# Tuning a nanobody against ACP phosphodiesterase

The target is ACP phosphodiesterase from Bacteroidota.

Target sequence: MNYLSHIYLSGDNEDIILGNFLGDYVKGHLSKLHDTSYNKDIILGIALHRQIDAFTDQHPIVKQSMSRIRHRYHKFSGIVIDMFYDHIFAKNFHHFSAIELENFSANFYQILQKREDDLPAALDRMIISMTSRDWLTNYANLEGLKWSLKGISSRLKYESDIENATEILTAQYQEFEDDFFQFFPEIQAHCQKFIENPVF

Starting nanobody, numbered sequentially along the chain: QWQLVESGGGLVQAGGSLRLSCTASGFTLSDADMGWYRQTAGNEREWVAFIGINGRAPYADSVKGRFTISRDNAKNTVYLQMNSLKPEDTAVYYCAAAEGFSYDTLHWGQGTPVTVSS

Backbone model:
């Protein structure tokens, strides 16, 4: 799962949303985060991010999706499926929210701008690109998906060619969409339970 | 084809100022996030400044308060105003354009050398 799904699965608490957004940046054991300026709900958001990744990586349906592309993308298959799922989620966002995708995205960007002082300076370039180019809304179309994969590819140590994975997606679109709709209710229930009764 | 052409480099004394320009062709500047990078011999390119299409402009700590990035969309041009220059600012300066959702640059200019003498 990538940014759009992670933010949606955080619910409406700004601090949990911010913590989930920071989840890829913040490293180390959760018990050591008490020495930081992060409040308890930001730390919960970081923990939730790790819960989503762990649940997704172990899930049989996600492994099935990865197996459809593993012959081409090998160690990058997880990254590609994360983006395929965010694309399918964005395209079908009206099934999951009464809020339009464009408005959901804009609300998140306002949180990033409002909470600038709680964000590490190292993320400034990414946040500017994300908000100025409206990444989350554009996940809903194949051009936006290709641009996202190209952006990820440019940050990898090795050439990956993952930006061309949209070809496999379009050739097997129904299979990936069916996988997503079977998977997403399970991760959604898991995240709701974790937020209500956090154990980390 | 996306092309970026830097100009305005040269020799300047420490404490001086220089204005770099980058003119884009093959795309509309208002559609891209733009940046400036620099490179010294034997080192990787170092990020200097970035400007999003919404006008936000973060800077590397080493240049904050001394350098200003700006854009003129009507001229399809990005600028780097460099003030209070130091010998450590000596480098080849590169303009860069990010297309799509990349915040790392995908398109580079050829570079313009800047030398700051003590």
């Amino acid at each position: 799962m990538n940014y759009l799904s992670h933010i949606y699965l955080s619910g409406d608490n700004e601090d949990i949303i911010l913590g989930n957004f920071l989840g890829d940046y913040v490293k180390g054991h959760l018990s050591k985060l008490h020495d930081t300026s992060y409040n308890k709900d930001i730390i919960l958001g970081i923990a939730l991010h790790r819960q989503i990744d762990a649940f997704t990586d172990q899930h049989p349906i996600v492994k099935q999706s990865m197996s459809r592309i593993r012959h081409r993308y090998h160690k990058f298959s997880g990254i590609v499926i994360d983006m395929f799922y965010d694309h399918i989620f964005a395209k079908n966002f009206h099934h999951f929210s009464a809020i339009e995708l464009e408005n959901f995205s804009a609300n998140f960007y306002q949180i990033l701008q409002k909470r600038e002082d709680d964000l590490p300076a190292a993320l400034d370039r990414m946040i500017i690109s994300m908000t100025s180019r409206d990444w989350l809304t554009n996940y809903a179309n194949l051009e936006g998906l290709k641009w996202s994969l190209k952006g990820i590819s440019s940050r990898l140590k090795y050439e990956s060619d993952i930006e061309n994975a949209t070809e496999i997606l379009t050739a097997q679109y129904q299979e990936f969409e069916d996988d997503f709709f079977q998977f997403f209710p399970e991760i959604q229930a898991h995240c709701q339970k974790f937020i209500e009764n956090p154990v980390f | 084809q996306w092309q970026l052409v830097e100009s305005g480099g040269g020799l300047v004394q420490a404490g001086g100022s220089l204005r770099l320009s980058c003119t884009a062709s093959g795309f509309t500047l208002s559609d891209a996030d733009m940046g400036w990078y620099r490179q010294t011999a034997g080192n990787e390119r170092e990020w200097v400044a970035f400007i999003g299409i919404n006008g936000r402009a973060p800077y590397a700590d080493s240049v904050k308060g001394r350098f200003t990035i700006s854009r003129d969309n009507a001229k399809n041009t990005v600028y780097l105003q460099m003030n209070s220059l130091k010998p450590e600012d000596t480098a080849v300066y590169y303009c860069a354009a990010a297309e799509g959702f990349s915040y790392d640059t995908l398109h580079w200019g050829q570079g313009t050398p800047v030398t700051v003498s003590s």

Nothing here rests on measurement: every structure and every effect on binding is a computed prediction.

## The CDR3 loop and the end of CDR2

Round 1 tries Thr105Ile in the nanobody's CDR3, where the threonine has no consistent contact with the target. Predicted affinity after this mutation is reduced. The variant cannot be placed reliably on the target, so there are no contacts to explain the drop. The starting design remains the reference, the best design so far and the base for the next mutation.

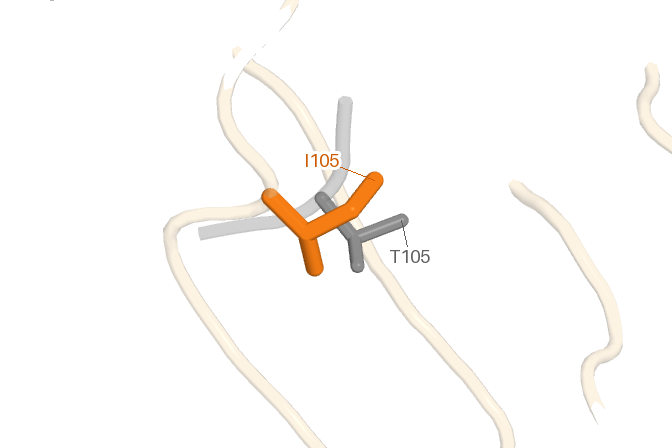
Thr105Ile laid onto the earlier pose, with the old side chain gray and the new one orange; target residues, blue in close-ups, are too distant to be drawn here. Throughout, dashed lines are the polar contacts of just the one model drawn; only those that persist from model to model count as bonds in the text.

Round 2 tests Phe101His in CDR3, whose phenyl ring nestles among the target's Arg133, Trp135, Trp147 and Ser148. The variant's modelled grip is about as tight as before, and the reference keeps Phe101. The histidine rests against the target's Trp147 and Lys150 in a shifted pose. Nanobody Leu106 now meets the target's Arg125 while nanobody Trp47 leaves it, and a hydrogen bond to the target's Ser132 and a salt bridge to its Glu116 disappear. The gains and losses may roughly cancel.

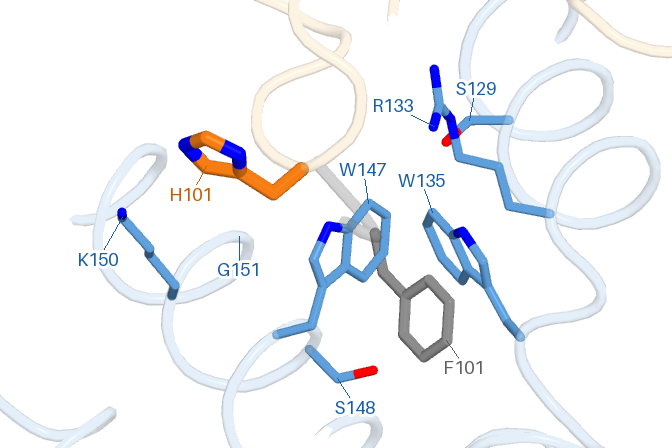
Phe101His, with target residues including Arg133, Trp135, Trp147 and Lys150.

Round 3 moves to CDR2 with Pro58Ile, where the proline lies against the target's Asp124 and Ile128. In a word, the prediction is better, and this variant becomes the reference. Isoleucine keeps both contacts and adds Arg125 on the same target helix. The extra packing may help, as may freeing the backbone from proline's rigid ring.

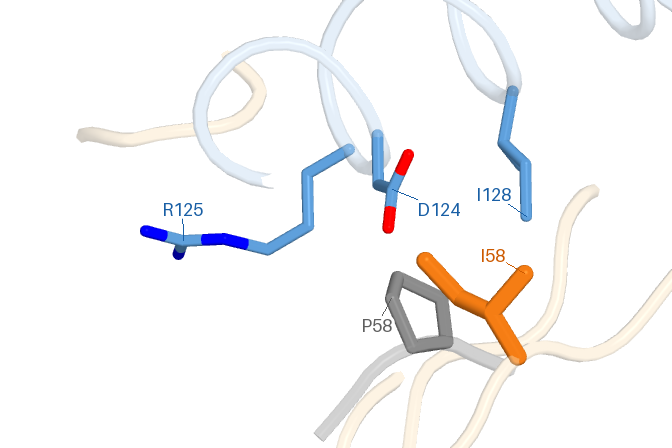
Pro58Ile beside the target's Asp124, Arg125 and Ile128.

## Along the target helix from Asp124 to Arg133

Round 4 makes Ala32His in CDR1, where the alanine only grazes the target's Arg133. Under this mutation, predicted binding is essentially unaffected, so Ala32 stays. Histidine makes the same glancing contact, while nanobody Asp104 loses its packing against the target's Arg155. The larger side chain seems to find nothing more to hold.

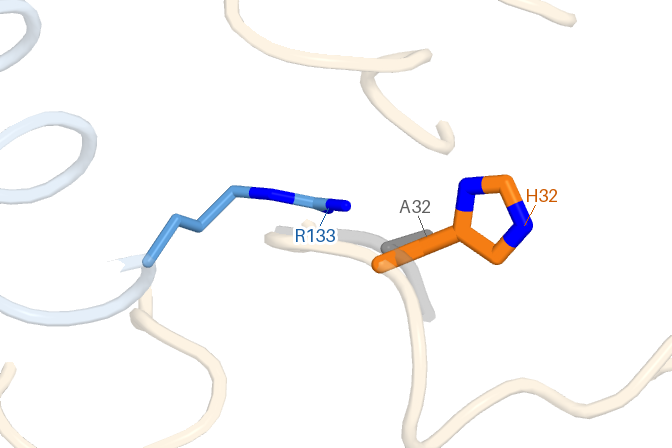
Ala32His near the target's Arg133.

Round 5, Tyr103Phe, removes the hydroxyl from a CDR3 ring that touches the target's Arg125, Met126, Trp135 and Arg155. The variant's engagement with the target is expected to remain steady, and the reference keeps tyrosine. Phenylalanine meets the same residues, which suggests that the ring does the work and the hydroxyl adds little.

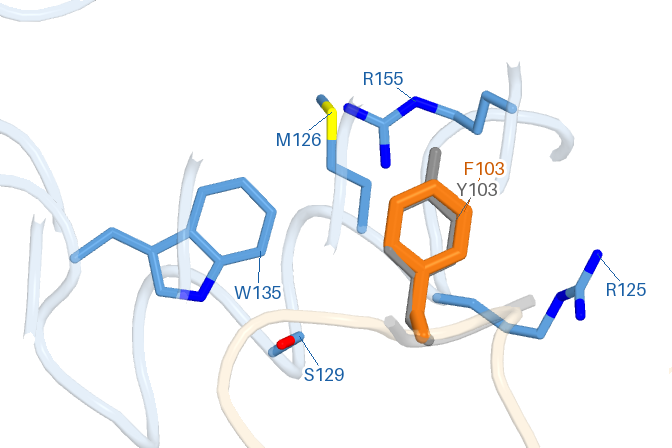
Tyr103Phe among the target's Arg125, Met126, Ser129, Trp135 and Arg155.

Round 6 tries Ile58Tyr, replacing the CDR2 isoleucine that sits against the target's Asp124, Arg125 and Ile128. The predicted effect on binding is a large impairment, so Ile58 stays. No dependable bound arrangement emerges, perhaps because tyrosine's long, rigid ring cannot fit so close to the helix.

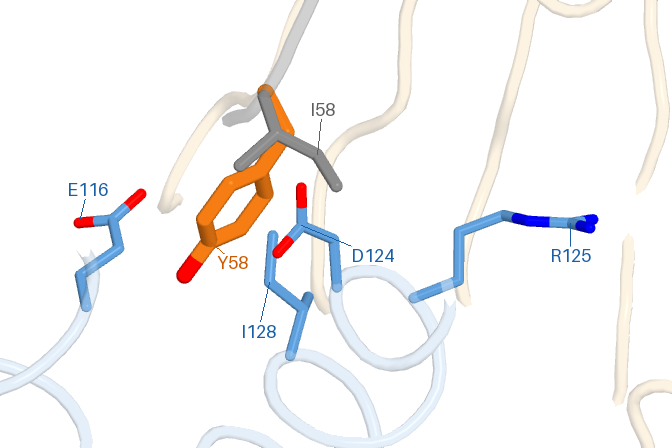
Ile58Tyr laid onto the earlier pose, with the target's Glu116, Asp124, Arg125 and Ile128.

Round 7 introduces Asp33Phe in CDR1, where the aspartate hydrogen-bonds to the target's Ser132. Computed affinity is sharply reduced, and the mutation is dropped. The model no longer settles on a binding position. Phenylalanine cannot make that hydrogen bond, and it probably crowds a small polar site as well.

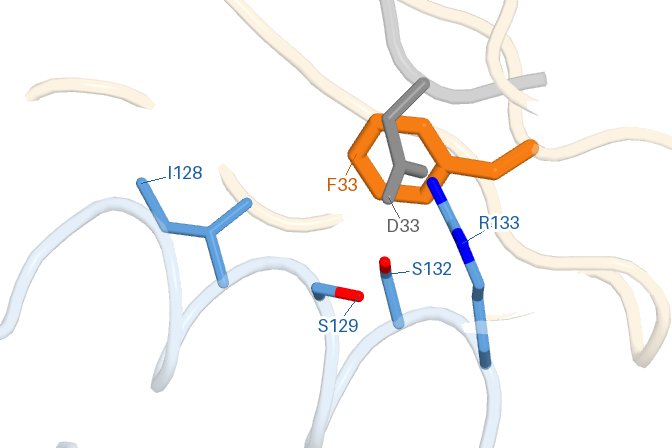
Asp33Phe with the target's Ile128, Ser129, Ser132 and Arg133.

Round 8 tests Arg56Phe in CDR2. The arginine forms a salt bridge with the target's Glu116 and leans on its Ile128. The variant's predicted grip is far looser than before, so the reference keeps Arg56. The complex is too uncertain to read contacts from, but a stiff, neutral ring is plausibly a poor substitute for a flexible chain that offers both packing and charge.

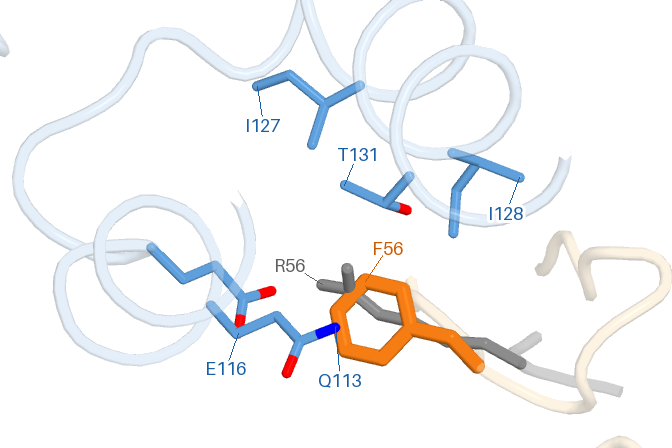
Arg56Phe with target residues including Gln113, Glu116 and Ile128.

## CDR3 and the target helix around Lys150

Round 9 makes Phe101Gln, again replacing the ring that lies among the target's Arg133, Trp135, Trp147 and Ser148. Summed up in a word, the prediction is worse, and Phe101 stays. Glutamine keeps these contacts except Arg133 and hydrogen-bonds to the target's Ser148. A backbone hydrogen bond links it to the target's Arg155, and nanobody Asp33 gains a salt bridge with the target's Arg133. Since histidine is tolerated here, a flat ring may matter more than added polar bonds.

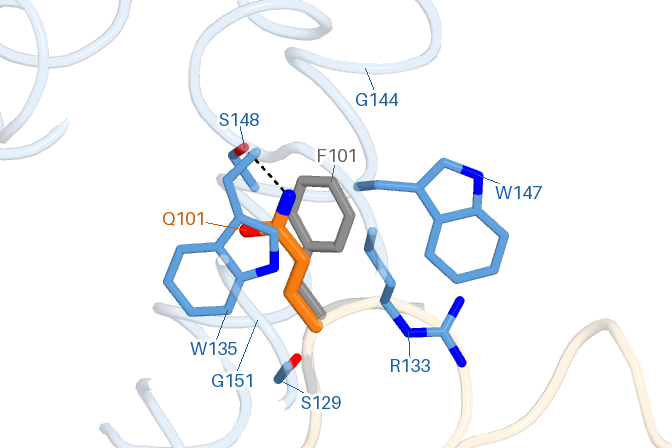
Phe101Gln with target residues including Arg133, Trp135, Trp147 and Ser148.

Round 10 returns to Thr105Ile, now on the reference carrying Ile58, in which the threonine touches the target's Ser154. Under this mutation, predicted binding is better, and the variant becomes the reference. Isoleucine reaches the target's Lys150 as well as its Ser154, although nanobody Phe101 loses contact with the target's Ser148. The nonpolar side chain probably suits the hydrocarbon stretch of the lysine. The same mutation hurts in round 1, so its value seems to depend on whether the loop already sits within reach of this helix.

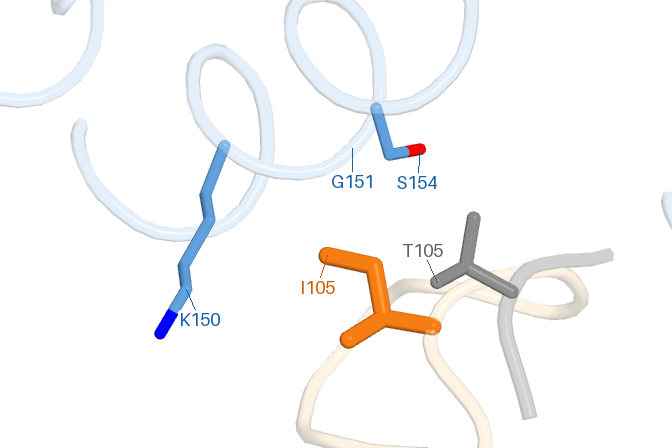
Thr105Ile with the target's Lys150, Gly151 and Ser154.

## Around the target's Ser132 and Arg133

Round 11 tries Ile53Pro in CDR2, where the isoleucine covers the target's Ser132 and Arg133. The variant's engagement is predicted to fade sharply, and Ile53 is retained. No trustworthy pose is found. Proline offers less reach and restricts the backbone, so it may distort the loop.

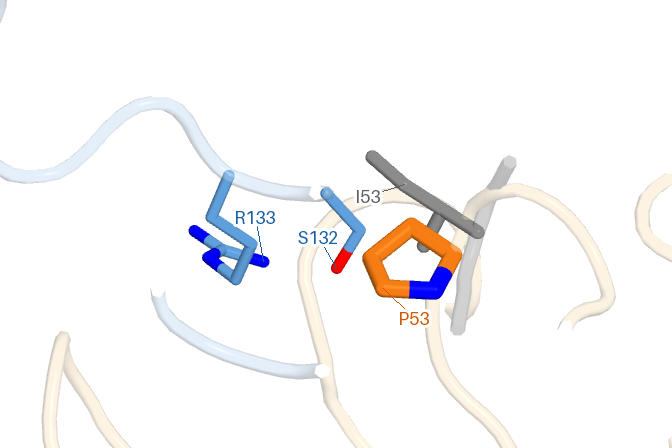
Ile53Pro beside the target's Ser132 and Arg133.

Round 12 changes the neighboring residue with Gly52Tyr. The glycine only brushes the target's Ile128 and Ser132. The computed effect on binding is a severe impairment, so Gly52 stays. The variant has no well-defined position on the target. Light contact need not mean spare room: having no side chain here may be what lets CDR2 approach the helix.

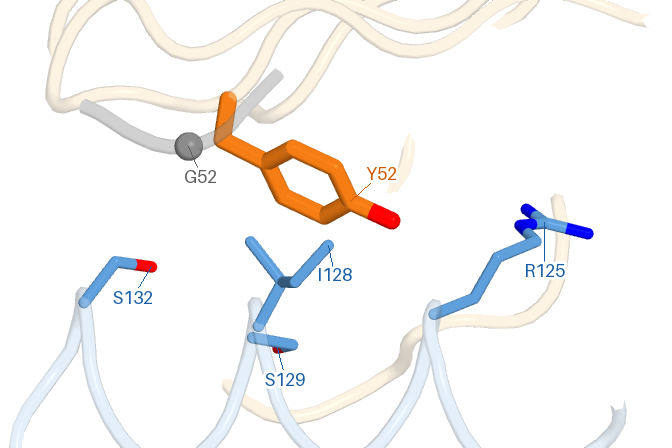
Gly52Tyr with the target's Arg125, Ile128, Ser129 and Ser132.

Round 13 tests Gly100Lys in CDR3, where the glycine makes a backbone hydrogen bond to the target's Arg133. Predicted affinity is reduced, and the reference is unchanged. Lysine lies against the target's Arg133 and Trp147, but the hydrogen bond is gone. Nanobody Asp33, Glu99 and Tyr103 also lose their packing against the target's Arg133, Trp147 and Ser129, respectively. A long, positive side chain beside an arginine may unsettle the surrounding fit.

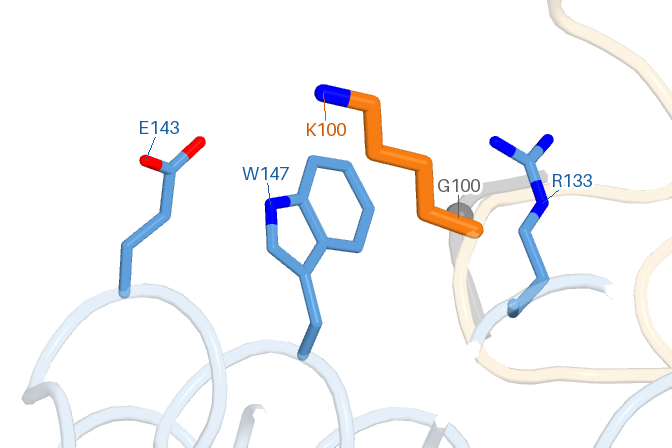
Gly100Lys with the target's Arg133, Glu143 and Trp147.

Round 14 makes Asp33Asn in CDR1. In the current reference, the aspartate hydrogen-bonds to the target's Ser132 and touches its Arg133. The variant's modelled grip is looser than before, so Asp33 stays. Asparagine preserves the hydrogen bond but loses the arginine contact. The two side chains are similar in shape, so the negative charge probably matters. Phenylalanine, which gives up shape and hydrogen bonding too, causes a larger drop.

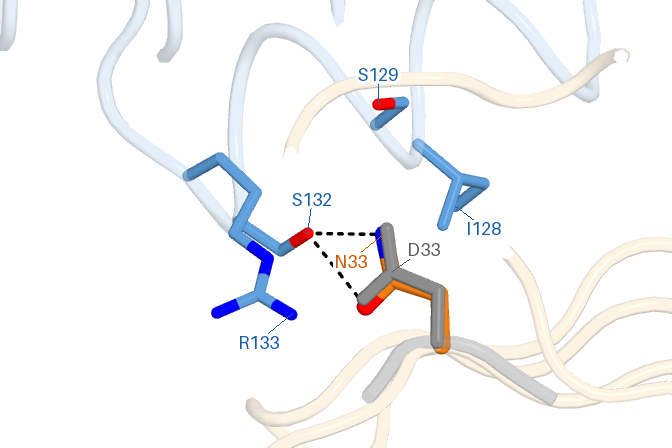
Asp33Asn with the target's Ile128, Ser129, Ser132 and Arg133.

## CDR2 against the target's Arg125 and Ile128

Round 15 introduces Phe50Gln, replacing a CDR2 ring that rests on the target's Arg125 and Ile128. Put briefly, the prediction is much worse, and Phe50 is kept. The variant's placement is unreliable. Flexible, polar glutamine likely cannot supply the broad nonpolar face that suits an isoleucine and the flank of an arginine.

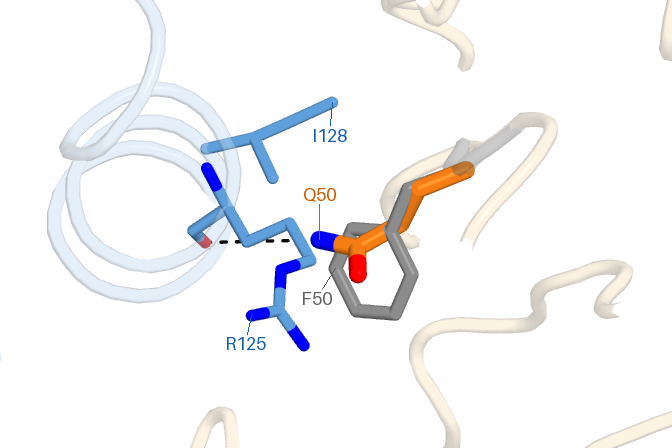
Phe50Gln beside the target's Arg125 and Ile128.

Round 16 tries Ile58Ala, shortening the side chain that meets the target's Asp124, Arg125 and Ile128. Under this mutation, predicted binding is better, and the variant becomes the reference. Alanine touches only the target's Asp124. Nanobody Ser102 gains a backbone hydrogen bond to the target's Ser129, while nanobody Phe101 loses its packing against the target's Trp135.

Alanine beats isoleucine, isoleucine beats proline, and tyrosine fares badly, so local packing alone cannot explain position 58. One reading is that it benefits from losing proline's constraint, and that a small side chain lets the rest of the interface settle.

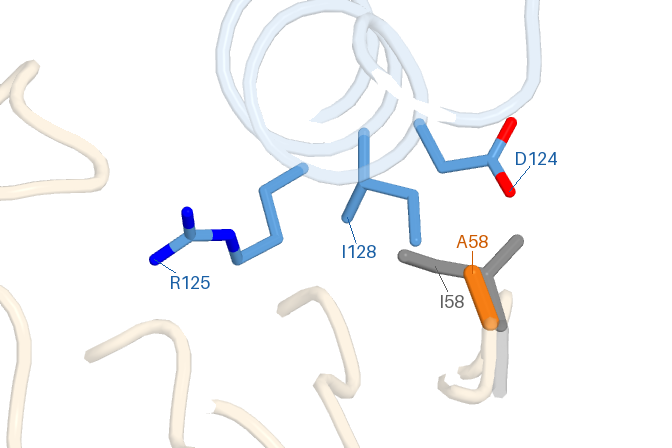
Ile58Ala with the target's Asp124, Arg125 and Ile128.

## The interface as a whole

The best design overall is Pro58Ala/Thr105Ile, which is predicted to bind far better than the start and has a confidently modelled interface.

Final sequence: QWQLVESGGGLVQAGGSLRLSCTASGFTLSDADMGWYRQTAGNEREWVAFIGINGRAAYADSVKGRFTISRDNAKNTVYLQMNSLKPEDTAVYYCAAAEGFSYDILHWGQGTPVTVSS

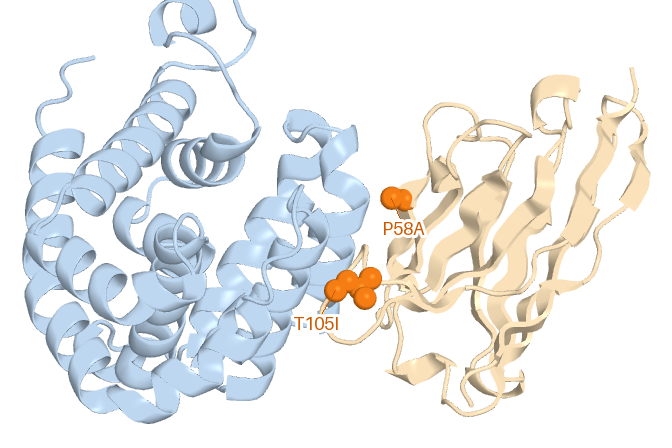
The final complex, with the target pale blue, the nanobody pale orange and its Ala58 and Ile105 side chains as orange spheres.

The predictions favor a binder that covers the target helix from Asp124 to Arg133 and extends CDR3 toward the target's Trp147, Lys150 and Arg155. On the nanobody, that means aromatic rings at positions 50, 101 and 103, with histidine tolerated at 101 and phenylalanine at 103. It also means a negatively charged hydrogen-bond partner at 33, isoleucine at 53, arginine at 56 and glycine at 52 and 100. Small alanine does best among the residues tried at 58, and isoleucine suits 105 once it can reach the target.

The predictions argue against bulky rings at nanobody positions 33, 52, 56 and 58, proline at 53 and lysine at 100. They also disfavor neutralizing Asp33 or trading the ring at 50 or 101 for glutamine, even where the trade brings new hydrogen bonds.